Biochemist: The target is the bacterial folate-pathway enzyme 2-amino-4-hydroxy-6-hydroxymethyldihydropteridine pyrophosphokinase: MANRVIIGLGSNINPEQNIREAFEILDSRYGLLKSSGPVKTSPIGITDQPDFYNAVGLIEFSLSANELKKQLKGIEDEMGRDRNRPKYGPREIDLDILLWNGEVVDEDYYEREFLQQLVKEIRK

The starting binder is a nanobody: EVQLVESGGGVVQPGGSLRLSCAASGFTLSSYFLYWYRQAAGIERELIAAIFTSGVTMYVDSVKGRFTISRDNSENTMYLQMNSLRAEDTGLYYCATRNRFRKGPTIDYWGQGTLVTVSS

The predicted pose of the binder on its target:
């Protein structure tokens, strides 16, 4: 039984290329069923960094949420994310599980209207 | 022997439409991610649209809702339908391809470009 998983993507280092590449990896490994974005958003915290772009993708995944989280972290590492950088600083790519079988599992979803809008666009 | 050949560019008034085509020869598009890039004078070539092998598409904000990328694997051709054209859409338009099985973001093949001019 496959789980329906909504993945959030974020980038402010070469964001067009990095979001494109992340979608390509998600499509090749899992099969990308739908996507929305990218949309430009303002950075929080460190204000002298480039604007963020955010996107959302829908995949199916047959294993646990913990296993997917490990695989997404692996994709981030492949794309050059340096986990020693300051929180809210520049990043090549962030990949987060937002919803798992329709249930919100990331608290940022509730706090950020752009995420809610991006998810609404792929649920139609 | 490998070629991507764009066609369909031209001069059009603001608000008008154009359909660009990109025909591939020497390889088959079906295993490739496909893209349209554009280049305005004095600016770096920018990604504007992508279509993945699954059929899912990605657009940058400036063209969302106005442009549609598509592929026809049986004709070995990709397309860009451009509607509601604006002066800032003027530029040289390139199709580009990348094999979905190859690691890294590098484009495998580029077209030569087709010019789109939006002027009143």

Where does it sit?

Structural biologist: All structures and binding effects here are computed, not measured, and numbering runs sequentially along each chain. The nanobody covers a target helix bearing R20, F23, E24 and D27, plus the neighbouring stretch from L32 to P38. Its CDR2 loop spans both, while CDR1, CDR3 and several framework residues meet the helix.

Biochemist: With that as the reference, is F33W/K103R/T106E expected to keep, gain or lose binding?

Structural biologist: Likely to lose binding. Binder F33 rests against target E24, while K103 and T106 in CDR3 have no stable partners. The variant cannot be placed reliably, so contacts don't identify the cause.

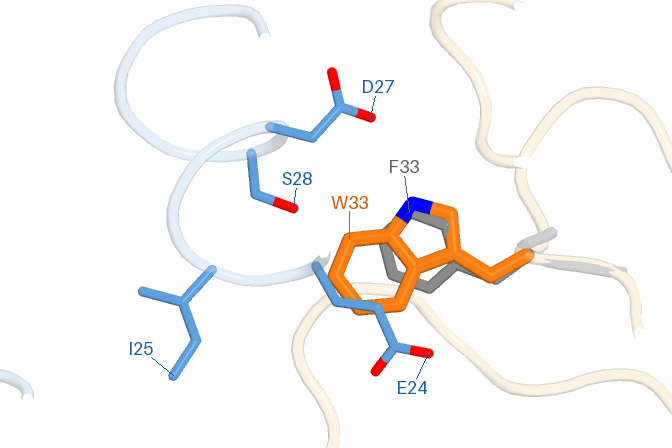
F33W overlaid on the reference pose near target E24 and D27, with the old side chain gray, the new orange and target residues blue. Dashes in these pictures mark polar contacts in a single prediction; the text counts only contacts that most of the models share.

Biochemist: Would Y35L/F52H/S54I bind better or worse than the reference?

Structural biologist: Worse, by prediction, with no dependable pose. Binder Y35 and S54 hydrogen-bond to target E24 and D27 respectively, and binder F52 lies against target F23, E24 and L32. Removing both hydroxyls and making the ring more polar plausibly undermines these contacts.

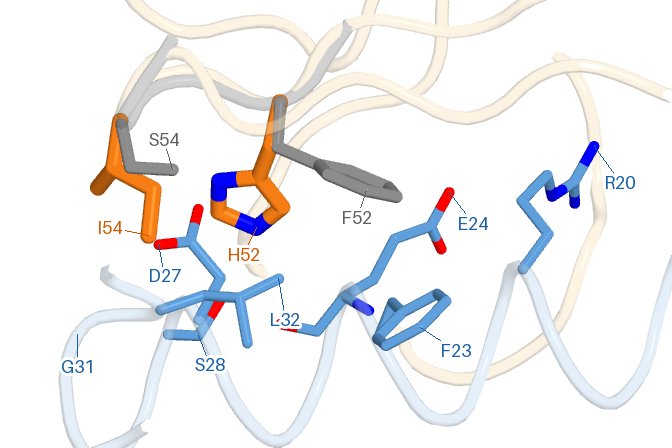
F52H/S54I overlaid on the reference pose near target F23, D27 and L32.

Biochemist: Does T53N/V56G/M58F leave binding intact?

Structural biologist: No, it is predicted to impair binding. Binder T53 hydrogen-bonds to target D27, binder V56 covers target L32 through S35, and binder M58 meets target R20, F23 and P38. Glycine might sacrifice packing and loosen CDR2, but the variant's placement is uncertain.

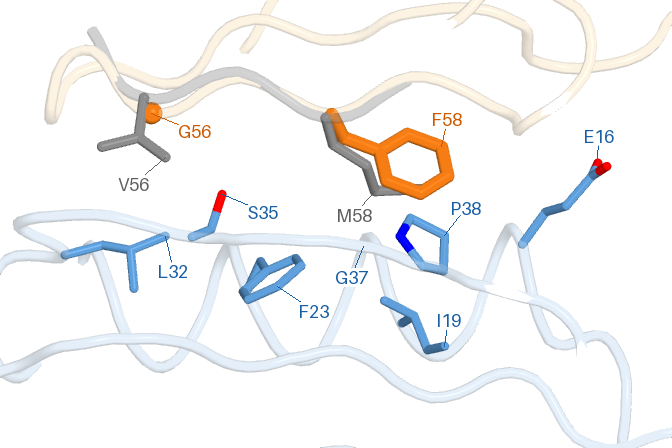
V56G/M58F overlaid on the reference pose near target F23, L32 and P38.

Biochemist: Is Y35E/S54N/I107V better, worse or the same?

Structural biologist: Worse in the model, and no clear pose emerges. Glutamate would put a negative charge beside target E24, the hydrogen-bond partner of binder Y35, so repulsion is plausible. Binder S54 also gives up its hydroxyl, while binder I107 only grazes target R20 to begin with.

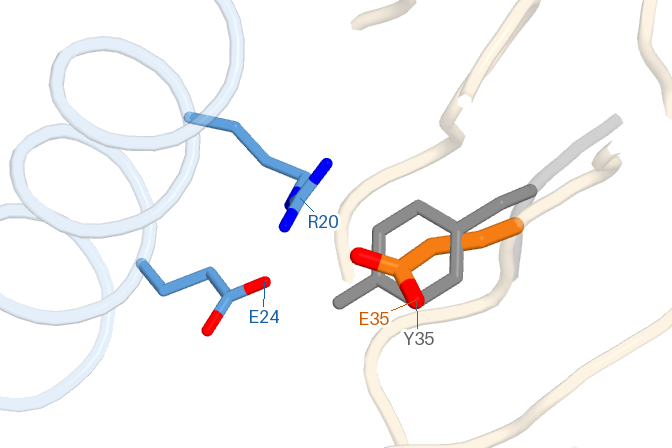
Y35E beside target R20 and E24.

Biochemist: Should T53V/R98S/N99D keep, gain or lose binding?

Structural biologist: It is predicted to gain, and becomes the reference. Binder V53 hydrogen-bonds to target D27 through its backbone, needing no hydroxyl. R98S trades a salt bridge with target E24 for a hydrogen bond, and binder position 99 stays unengaged. Binder F52 now reaches target D27, and binder K64 forms a salt bridge with target E121. No single mutation can take the credit.

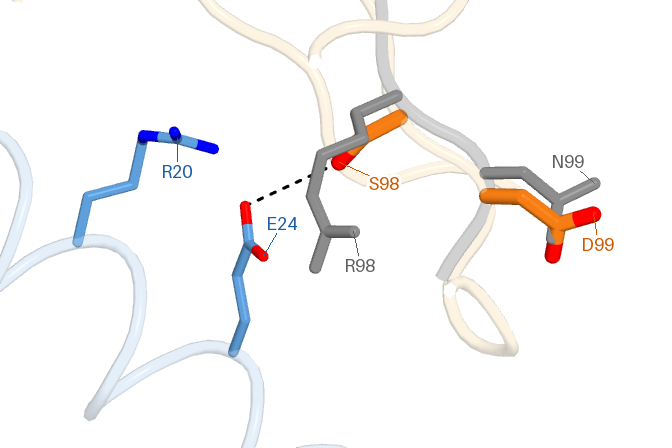
R98S/N99D with target R20 and E24.

Biochemist: Would F33N/V56W/P105Y bind better or worse than this reference?

Structural biologist: Far worse, as computed, with no reliable pose. F33N removes a ring lying against target E24 and D27, and V56W may crowd the target strand around K34. P105Y replaces a proline that touches target E21 and bonds through its backbone to target R20.

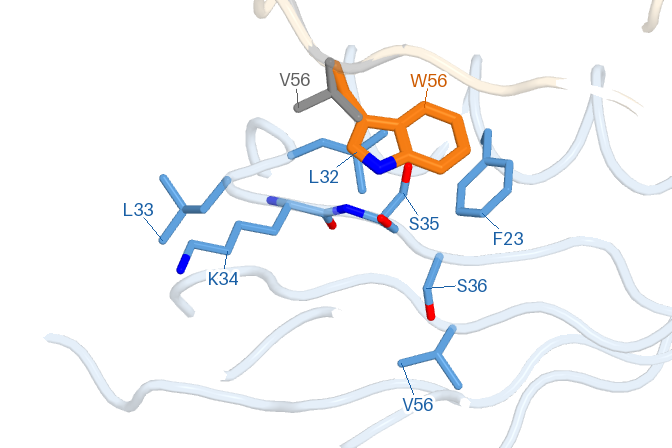
V56W overlaid on the reference pose near target L32, K34 and S35.

Biochemist: Does F33Y/V53R/R102N preserve binding?

Structural biologist: No, predicted binding falls sharply. Binder R102 has no lasting contact, but binder F33 and V53 both meet target D27. Arginine looks complementary to that acid, yet its bulk could disturb the backbone hydrogen bond. Without a trustworthy pose, that remains conjecture.

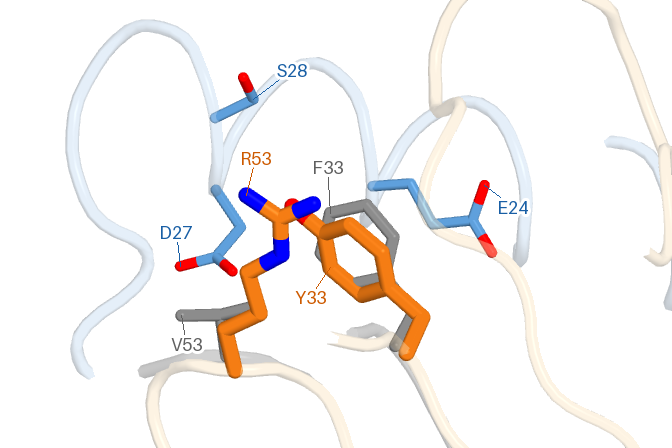
F33Y/V53R beside target E24, D27 and S28.

Biochemist: Is S54F/R102Y/P105N better, worse or the same?

Structural biologist: Much worse in the prediction, with the placement unresolved. Binder S54 holds target D27 through both backbone and side chain, and phenylalanine cannot supply the latter bond. Replacing binder P105 could also disturb contacts with target R20 and E21.

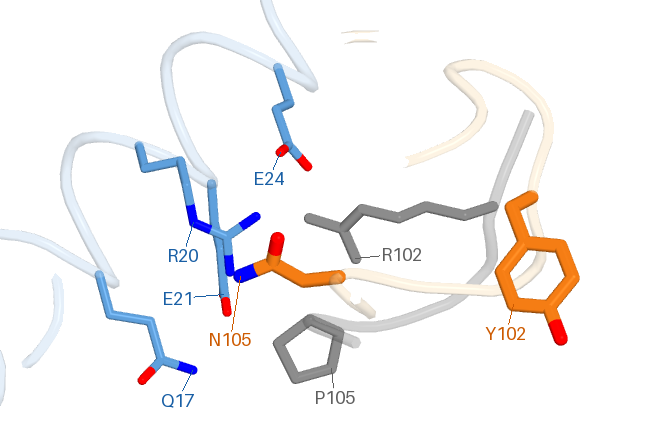
R102Y/P105N overlaid on the reference pose near target R20 and E21.

Biochemist: Is F33H/V53N/T57L expected to keep, gain or lose binding?

Structural biologist: Likely to lose it. Binder H33 keeps the ring's packing and adds a hydrogen bond to target S28, and binder L57 retains the backbone bond to target S35. Binder N53, however, only brushes target D27. Losing that backbone bond may outweigh the additions, which include one between binder Y37 and target Q17.

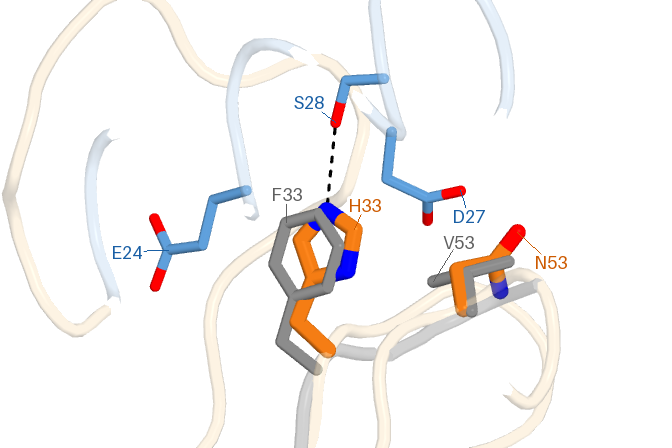
F33H/V53N beside target E24, D27 and S28.

Biochemist: Would M58F/K103R/P105G bind better or worse?

Structural biologist: Better, by prediction, so it becomes the reference. Where binder M58 touches target F23 and P38, phenylalanine also reaches target E16, I19 and R20. A broad, rigid ring probably suits this patch of nonpolar residues and side-chain stems. Binder position 103 remains without a steady partner, and P105G gives up the bond to target R20 and packing against target E21. M58F also appears in the unfavorable T53N/V56G/M58F trial, so its companions or background matter.

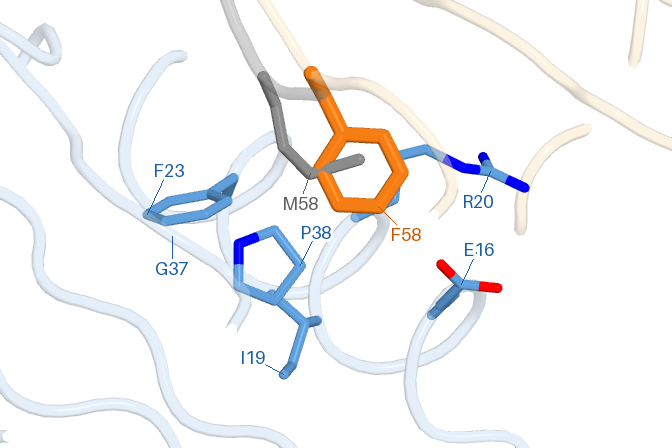
M58F among target E16, I19, R20, F23 and P38.

Biochemist: Does F33W/V56A leave binding intact?

Structural biologist: Yes, and predicted binding improves, making this the reference. Like the phenylalanine, binder W33 lies against target E24, but it also meets target S28 and hydrogen-bonds to target D27. Binder A56 keeps valine's contacts with target L32 and K34 and adds a backbone-to-backbone bond with L32, perhaps because a smaller side chain lets the chains approach. Binder S54 also settles against target G31 and L32.

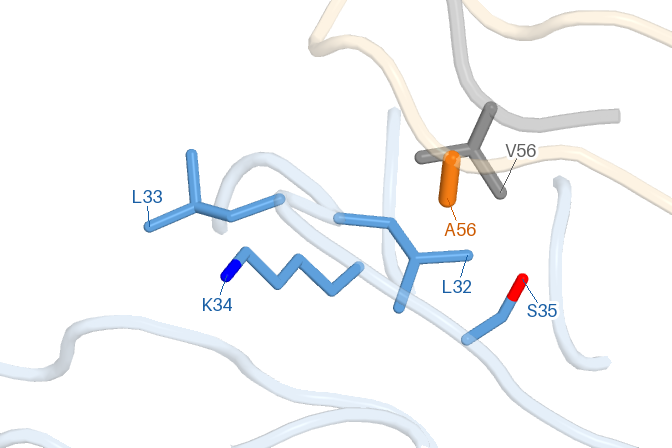
V56A beside target L32, L33, K34 and S35.

Biochemist: Is S31T/F58M/T106E better, worse or the same?

Structural biologist: Far worse, as modelled. Binder positions 31 and 106 make no stable contact before or after, and binder M58 touches the same residues as the ring, so local contacts don't explain it. Backbone bonds do disappear between binder S54 and target D27, and between binder A56 and target L32, suggesting that CDR2 sits differently.

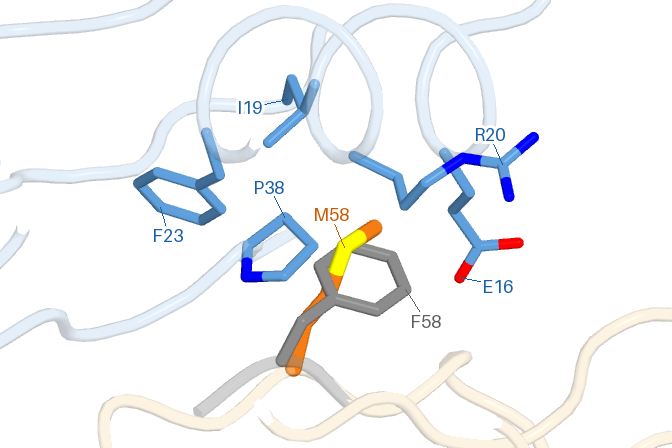
F58M among target E16, I19, R20, F23 and P38.

Biochemist: Should S31T/F58M/G104R keep, gain or lose binding?

Structural biologist: A large loss is expected. Here binder M58 misses target E16 and I19, and binder A56 again loses its backbone bond. G104R brings an unengaged position against target I25, but near the like charge of target R29. F58M is the natural suspect in both trials, although S31T accompanies it each time.

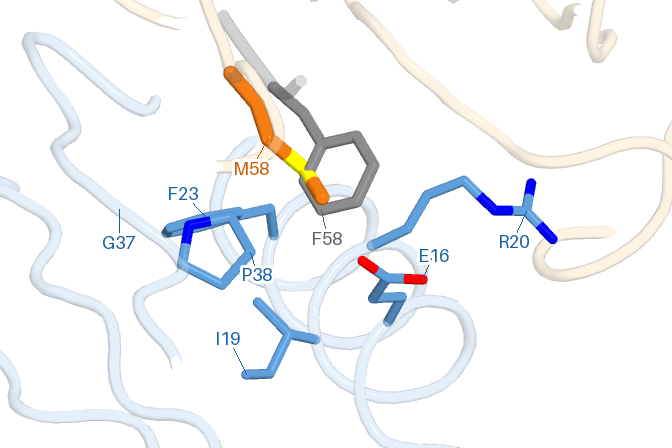
F58M with target I19, F23, G37 and P38.

Biochemist: Would A56V/Y59R/R103H bind better or worse?

Structural biologist: Far worse, by prediction, with no credible pose. Histidine might ease repulsion between binder R103 and target R29, but valine could cost the backbone bond to target L32. Binder Y59 only skims target E16 and P38, and earlier references accommodate valine, so the size of the drop is unexplained.

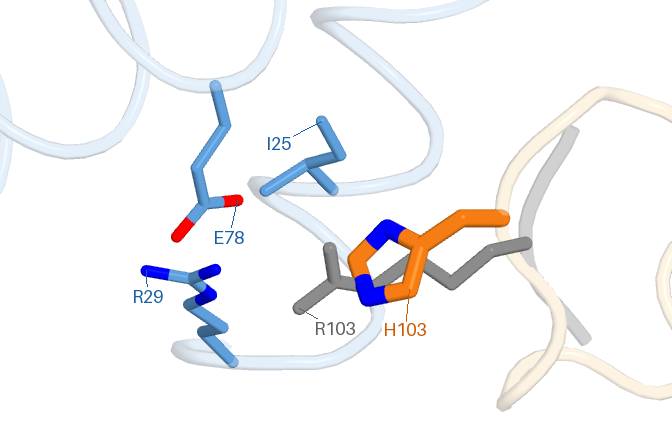
R103H overlaid on the reference pose near target I25, R29 and E78.

Biochemist: Does W33F/G104R/T106D leave binding intact?

Structural biologist: Yes, predicted binding is essentially untouched, and the reference stays. Binder F33 rests against target E24 and D27 without tryptophan's hydrogen bond, while binder positions 104 and 106 remain unengaged. That suggests the bond is dispensable and V56A matters more in F33W/V56A, though neither mutation is tested alone.

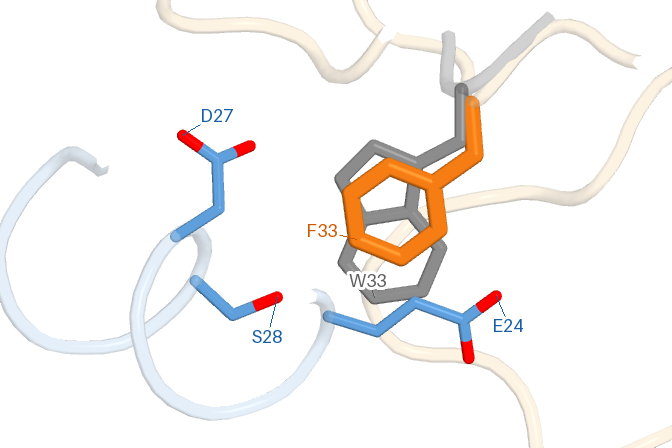
W33F beside target E24, D27 and S28.

Biochemist: Which design comes out best overall?

Structural biologist: The one carrying F33W/T53V/V56A/M58F/R98S/N99D/K103R/P105G. It is predicted to bind far better than the start, with moderate confidence in its interface. Its sequence is: EVQLVESGGGVVQPGGSLRLSCAASGFTLSSYWLYWYRQAAGIERELIAAIFVSGATFYVDSVKGRFTISRDNSENTMYLQMNSLRAEDTGLYYCATSDRFRRGGTIDYWGQGTLVTVSS

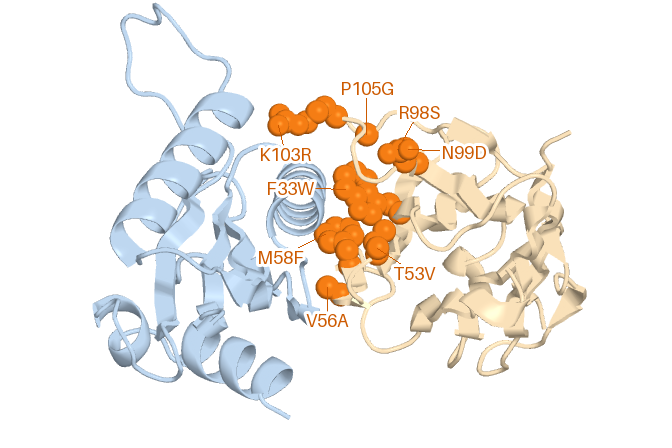
The final complex, with the target pale blue, the binder pale orange and side chains that differ from the start as orange spheres.

Biochemist: What does this target want from a binder?

Structural biologist: The predictions favor a closely seated CDR2. That means binder phenylalanines at 52 and 58 against target F23, with the latter reaching target I19 and P38, and alanine at 56 beside target L32. They favor valine at 53 and serine at 54, whose backbones, along with the serine hydroxyl, hold target D27, while the backbone at binder 57 holds target S35. In CDR1, they favor tryptophan or phenylalanine at 33 and tyrosine at 35, which hydrogen-bonds to target E24. CDR3 contributes little direct contact.

Because the mutations come in groups, the warnings are inferences. The predictions favor avoiding an acid at binder 35, asparagine or arginine at 53, larger residues at 54, glycine or tryptophan at 56, and a return to methionine at 58.